Scientist: The target is a cAMP-binding domain from Alphaproteobacteria, of the kind found in CRP or protein kinase A regulatory subunits.

Its sequence is MSVADFAALEPRLVRVELARSQALIFPGQPIGHCWFLEEGIASMVITSSEGHETEAAIIGREGMVDAATILGVDASPIRSVIQIPGYGYRLPAPVLSSRLEASADLRSMLNRYVYGLLEQTANTALANASFTVEERLCRWLLMCSDRVDGAEICLTHELLSVMLNVRRAGVTHAVNSLEAAGMVKTRRGAILITDRPAVMRRIHGSYVPLSSADPFPGPLQAK

The starting 86-residue minibinder is MKELFKKLKKLLEEQAKKYKNKGFKKQRKKLLKLARKLEKNDDDDDDDENDKLISEFFNLVSQMAYIYGDEELWEVFQEIIKEMKK

The two are predicted to dock like this:
Amino acid sequence: MSVADFAALEPRLVRVELARSQALIFPGQPIGHCWFLEEGIASMVITSSEGHETEAAIIGREGMVDAATILGVDASPIRSVIQIPGYGYRLPAPVLSSRLEASADLRSMLNRYVYGLLEQTANTALANASFTVEERLCRWLLMCSDRVDGAEICLTHELLSVMLNVRRAGVTHAVNSLEAAGMVKTRRGAILITDRPAVMRRIHGSYVPLSSADPFPGPLQAK
Amino acid sequence: MKELFKKLKKLLEEQAKKYKNKGFKKQRKKLLKLARKLEKNDDDDDDDENDKLISEFFNLVSQMAYIYGDEELWEVFQEIIKEMKK
């Protein structure tokens, strides 16, 4: 993000704490704010008319909630909720929309982000159609690991069961298999990746690592 | 934490008087019930059940703050998160 774009947005940014299960976007409700995560992970979740839930995408410090605002859409059918707690910045959606009208550079940058989100979603669809539970778990852990600082990914097997759309017993078997292979370690409420190359090899070709570019504002991104 | 839950309860009661909306009466009652449970269970070793209660609480409070656009409710919600992260 250019210095001019950040200067235009910064006075309206409000630092916020982000708690697990906090809703950021609620289906059918007007979108009033945009969210730029510095720490934590938001999940974009689609629910069928029968109540089946599927995670369509995850968003961390590389992105923003919600792409609908970038594209000029005032409400989304996709729920966005915090899965891994942290903090970030809240911005009124009209402020972003106004700046997008004024800045071709910001429009270009955010449109590239939206395409990257489309790519993530396409790769999730491939994984859901073609991968085993263990492979989908590996992919999800890598995606989270690239979006958080530190070695621990805070989760429960119940959360993974919902996110991977797999019975809890299946999640437990997959986690135990990865741990037995020395690829992860479990701790209370967390999983650590201990052999990232092995996790990558299990799913090679299905996970596109994050770009090294940091397109969004954040006081801690310049570490 | 006790004072933050008292402040939350007061704000929810004020919303009930101000908006008189039948559609959210259940949600307010559920939220108050969850707040009371969380206030009493802080020291329990049953962390899985406590984590579930906390998640339900945060989901519901954020929905209520979102729907009403209530900055005071939002600010109390933020303070509760900070206290729980300790």

Where does it sit?

Colleague: Its third and fourth helices cover the target's strand and loop residues from Val16 to Gln29, reaching Arg90 nearby. Structures and binding effects here are all computed, with no experimental test.

Scientist: What does N59K+F77L+K85Q do?

Colleague: Predicted binding is essentially unchanged, so the parent stays. Lys59 loses asparagine's hydrogen bond to the target's Ser21 backbone, while Leu77 still packs against target Gln22. Gln85 replaces a salt bridge to target Glu17 with a hydrogen bond. New contacts from binder Tyr66 and Glu71 may compensate.

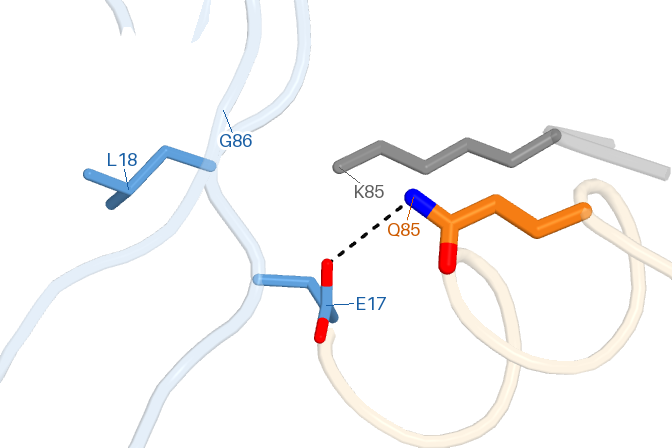
K85Q beside target Glu17, Leu18 and Gly86, with the old side chain gray, the new orange and target residues blue. These views use one predicted model apiece and draw its polar contacts as dashes; the description keeps to bonds found in a majority of the models.

Scientist: And D47W+S55Y+Q63W?

Colleague: It ranks far lower, with no reliable placement. The original residues meet the target's Arg188, Ser21 and Phe26, respectively, and bulky rings may not fit there.

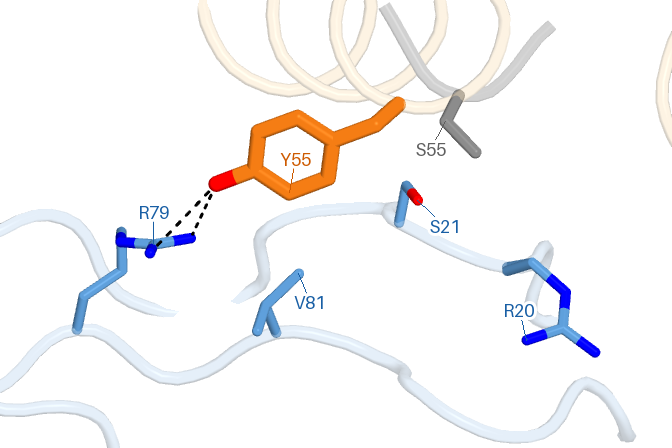
S55Y near target Arg20 and Ser21.

Scientist: What about Q63L+Y66L+I81H?

Colleague: Predicted binding is sharply reduced, and the pose is uncertain. In the parent, Gln63 lies on target Phe26, Tyr66 hydrogen-bonds to the target's Pro30 backbone, and Ile81 packs on target Glu17 and Ala19. Leucine cannot make that hydrogen bond, which may contribute.

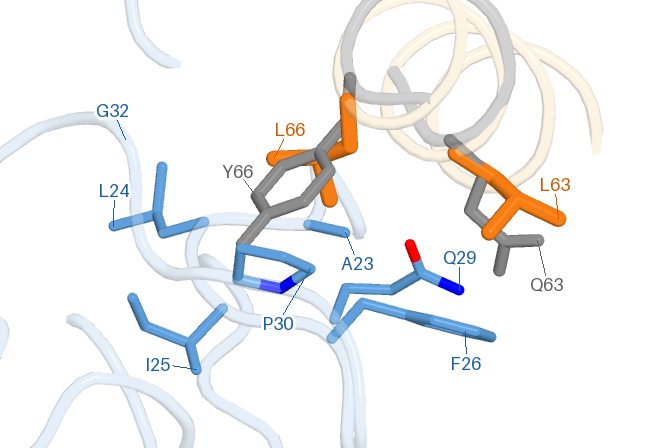
Y66L and Q63L, overlaid on the parent's pose, near target Phe26, Gln29 and Pro30.

Scientist: How does F58L+E71V+F77V fare?

Colleague: It is far inferior by the score and has no dependable pose. Shrinking both phenylalanines plausibly loosens packing on the target's Ala19 and Gln22, and valine cannot keep Glu71's salt bridge to target Arg90.

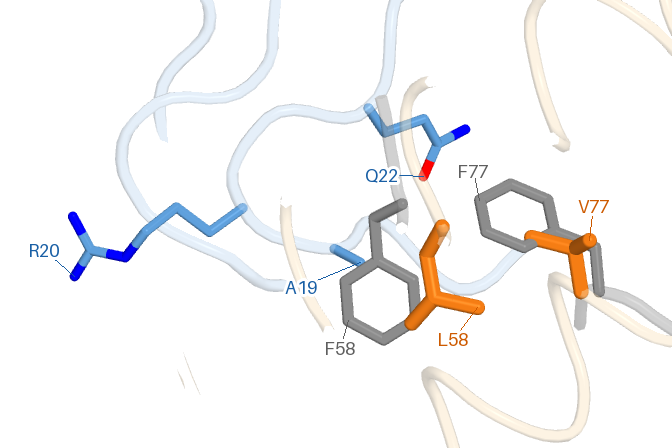
F58L and F77V, overlaid on the parent's pose, near target Ala19 and Gln22.

Scientist: Take D47Y+E71Q+K85L.

Colleague: The predicted effect is strongly negative, leaving the docking unresolved. The binder gives up charges facing the target's Arg188, Arg90 and Glu17, so weaker electrostatic pairing is a possible cause.

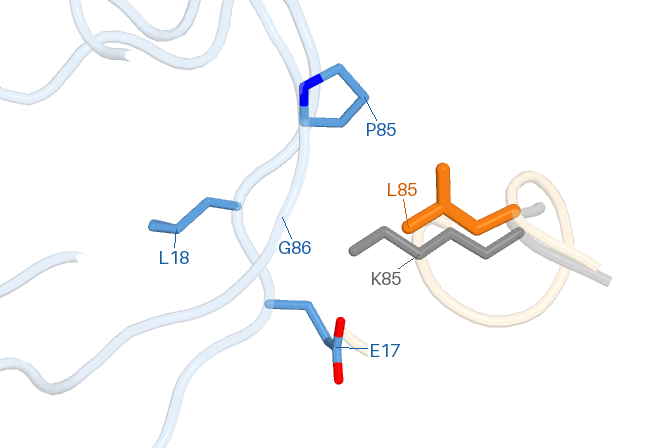
K85L near target Glu17 and Gly86.

Scientist: What happens with D47S+S55D+K82V?

Colleague: Predicted binding is improved, and this candidate becomes the parent. Where Ser55 hydrogen-bonded to target Ser21, Asp55 packs against it and forms a salt bridge with target Arg20. Ser47 and Val82 now only graze the target's Arg188 and Glu17, and binder Lys85 loses its hydrogen bond to target Gly86. The new charge pair is the likeliest benefit, though it isn't tested alone.

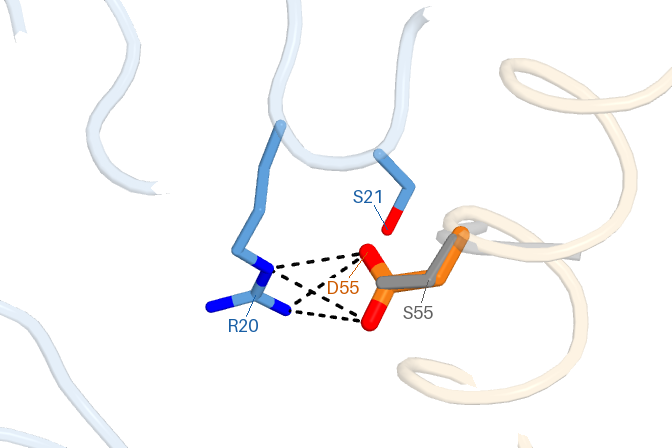
S55D beside target Arg20 and Ser21.

Scientist: From there, D46Y+S47K+Q78S?

Colleague: That ranks lower. Loop positions 46 and 47 lose their light contact with target Arg188, which lysine may repel. Gln78 packs on the target's Val16 and Glu17 and hydrogen-bonds to the Glu17 backbone, whereas the shorter serine just brushes Val16.

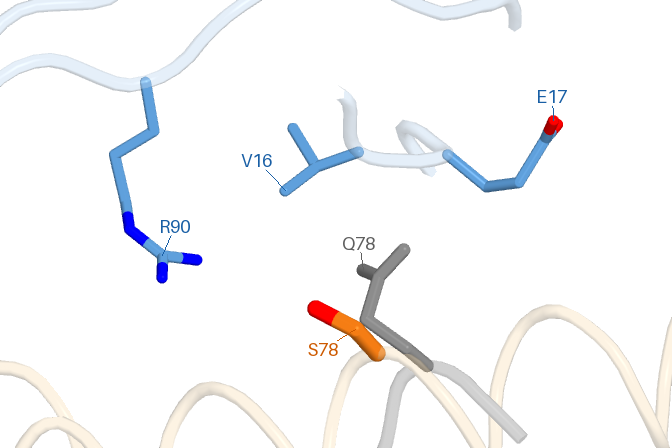
Q78S near target Val16, Glu17 and Arg90.

Scientist: And S47Q+S62M+Q78R?

Colleague: Predicted binding falls steeply, with no trustworthy pose. Binder Ser62 nestles against target Gln22 and hydrogen-bonds to the Ala23 backbone. Methionine lacks the hydroxyl and may crowd that spot, while arginine could disturb Gln78's backbone bond.

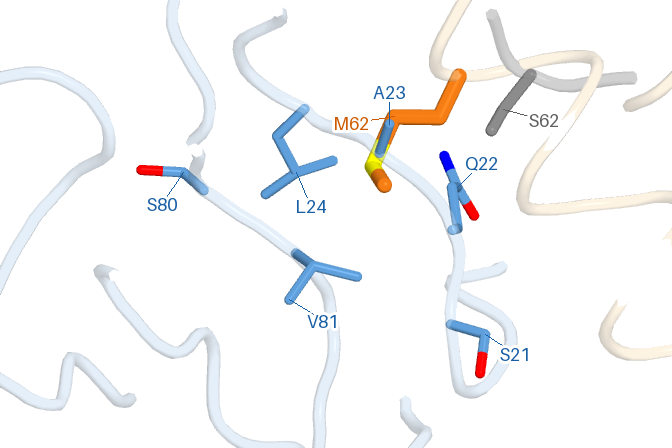
S62M, overlaid on the parent's pose, near target Gln22 and Ala23.

Scientist: What of S62L+Q63S+I67V?

Colleague: This candidate ranks far lower and cannot be placed confidently. Leucine also removes Ser62's hydroxyl, and shortening binder Gln63 and Ile67 probably withdraws packing from target Phe26.

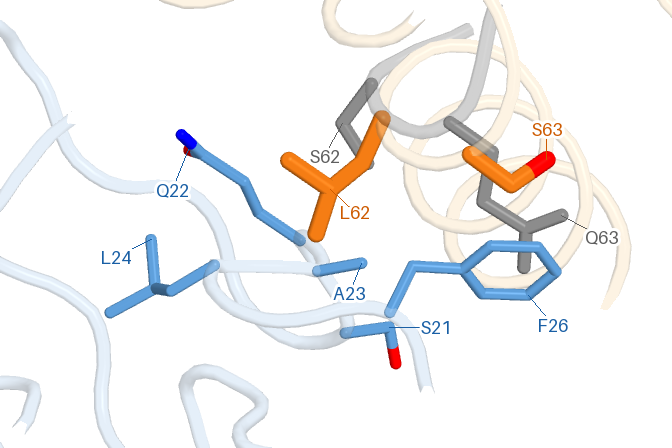
S62L and Q63S, overlaid on the parent's pose, near target Gln22, Ala23 and Phe26.

Scientist: How about I67V+W74F+Q78N?

Colleague: By the score it is much inferior, and its position is unclear. All three side chains shrink. Binder Trp74 spans the target's Val16, Trp35 and Arg90, and phenylalanine would repack that patch, while Asn78 may fall short of the target's Glu17 backbone.

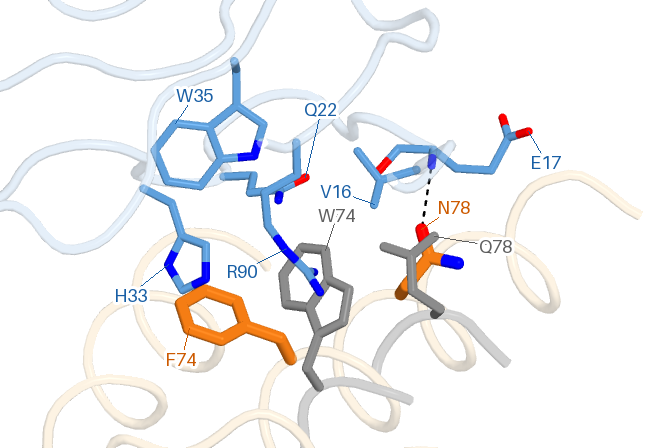
W74F and Q78N near target Val16, Glu17, Trp35 and Arg90.

Scientist: Consider D51K+D55Y+F58Y.

Colleague: The predicted effect is heavily negative, without a credible pose. The two aspartates form salt bridges with the target's Arg188 and Arg20. Neither replacement can do so, and Lys51 would face a like charge.

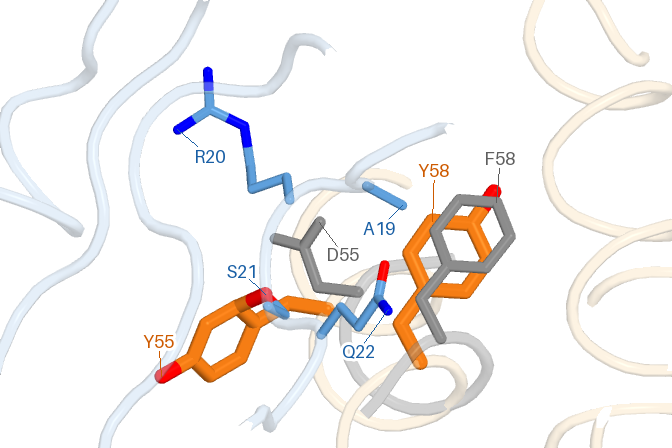
F58Y and D55Y near target Ala19, Arg20 and Ser21.

Scientist: And D55H+F58Y+I81D?

Colleague: It ranks far lower, again without a settled pose. The acid facing target Arg20 goes, and Asp81 puts negative charge where isoleucine packs on the target's Glu17 and Ala19. Either could be costly.

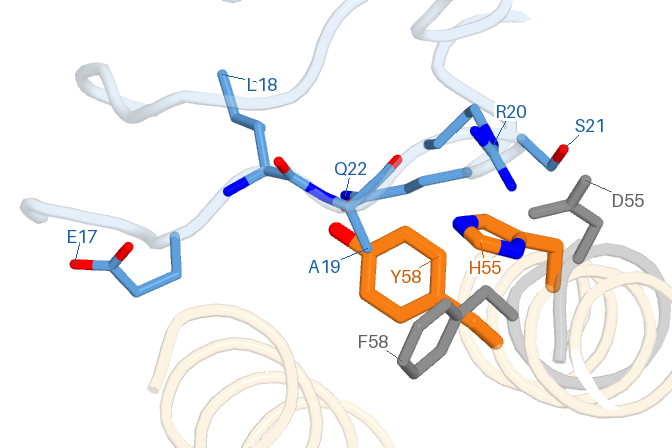
F58Y and D55H, overlaid on the parent's pose, near target Ala19 and Arg20.

Scientist: What does N59D+I67S+V82I give?

Colleague: Greatly reduced predicted binding and an uncertain placement. Binder Asn59 hydrogen-bonds to the target's Ser21 backbone, where a negative charge may be unwelcome. Ile67 and Val82 hardly touch the target, so contacts say little about their part.

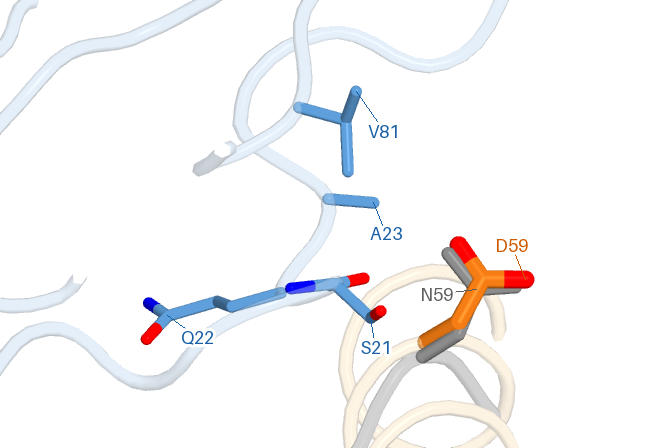
N59D, overlaid on the parent's pose, near target Ser21 and Gln22.

Scientist: Then S62E+E71A+Q78S?

Colleague: The candidate is far inferior by the score, with no convincing pose. Glutamate may be too large for Ser62's place by target Ala23. Alanine removes the salt bridge to target Arg90, and serine probably forfeits the bond to target Glu17.

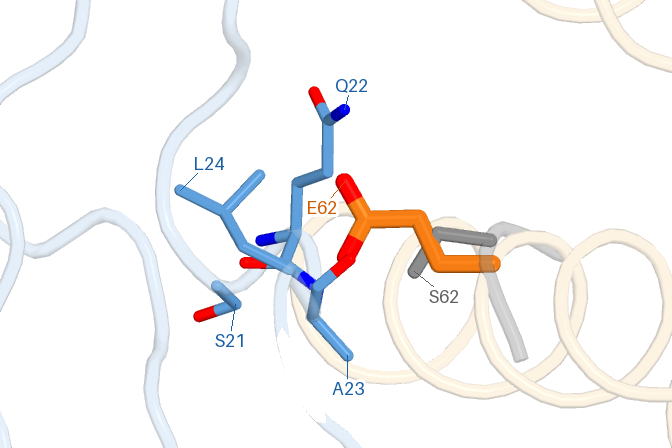
S62E, overlaid on the parent's pose, near target Gln22 and Ala23.

Scientist: How does K6D+N59A+W74M fare?

Colleague: It ranks far higher and becomes the parent. Met74 packs on target His33, leaving tryptophan's contacts with Val16, Trp35 and Arg90. Binder Tyr66 now packs on target His33 and Trp35, and Ile67 on target Gln29, perhaps because flexible methionine makes room. Lost are position 59's bond to target Ser21, Tyr66's to target Pro30, and Glu71's salt bridge. Position 6, in the first helix, has no lasting target contact before or after. No mutation can be credited alone.

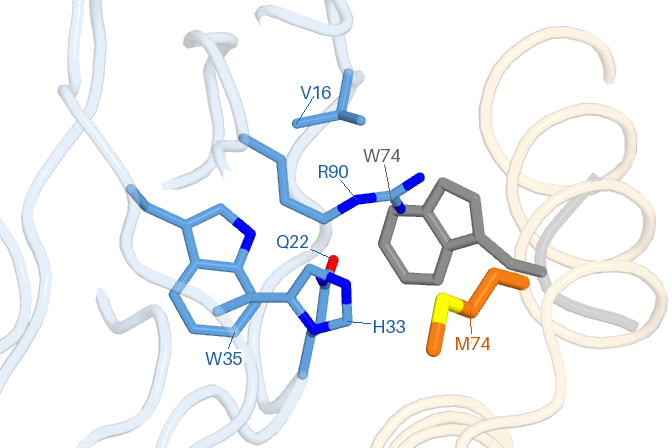
W74M near target Val16, His33, Trp35 and Arg90.

Scientist: And F58Y+A59Q+K85Y?

Colleague: Predicted binding is much reduced. Tyr58 still packs on target Ala19, and Gln59, like alanine, only skims target Ser21. Tyr85 gains packing on the target's Ala19 and Pro85 and a hydrogen bond to its Arg20 backbone. However, lysine's salt bridge to target Glu17 and its bond to target Gly86, present in this parent, disappear. Glutamine also gave up that bridge in an earlier, neutral candidate, so this loss hardly explains the whole drop.

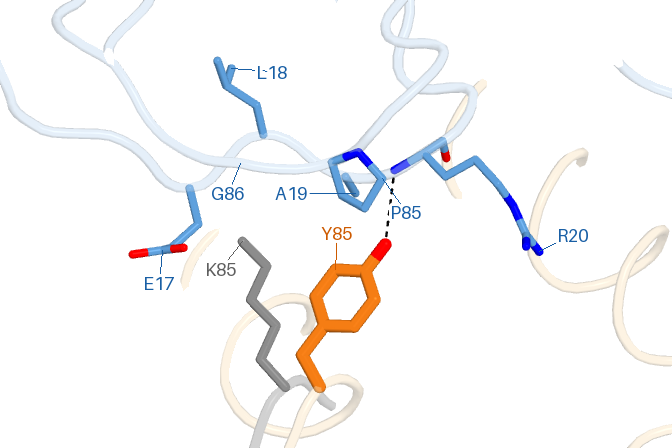
K85Y near target Glu17, Ala19, Arg20, Pro85 and Gly86.

Scientist: Which design is best overall?

Colleague: The one carrying K6D+D47S+S55D+N59A+W74M+K82V, which ranks far above the start and has a confidently predicted interface.

Its sequence is MKELFDKLKKLLEEQAKKYKNKGFKKQRKKLLKLARKLEKNDDDDDSDENDKLIDEFFALVSQMAYIYGDEELMEVFQEIIVEMKK

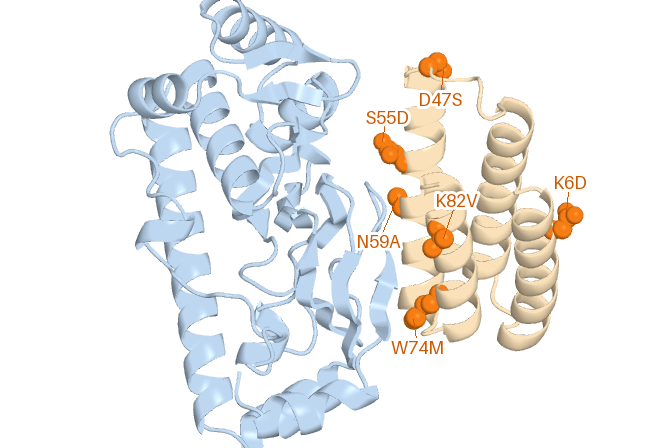
The final complex, with the target pale blue, the binder pale orange and side chains that differ from the start as orange spheres.

Scientist: So what does this target want from a binder?

Colleague: The predictions favor complementary charges around a closely packed center. Binder Asp55 pairs with target Arg20, Asp46 with Arg188, Lys52 with Glu158, and Lys85 with Glu17. Small Ser62 and longer Gln78 hydrogen-bond to the target's backbone at Ala23 and Glu17.

For packing, they favor binder Phe58 and Ile81 on target Ala19, Phe77 or possibly leucine on Gln22, Gln63 on Phe26, and Ile67 on Gln29. Binder Tyr66 covers the target's His33, Trp35 and Arg90, with flexible Met74 alongside. The bonds made by binder Asn59 and Glu71 appear dispensable.

Candidates rank lower when they enlarge Ser62, replace Gln78, put tyrosine at 58 or a ring at 55, or make Ile81 polar. Those mutations always come with others, so each warning is an inference.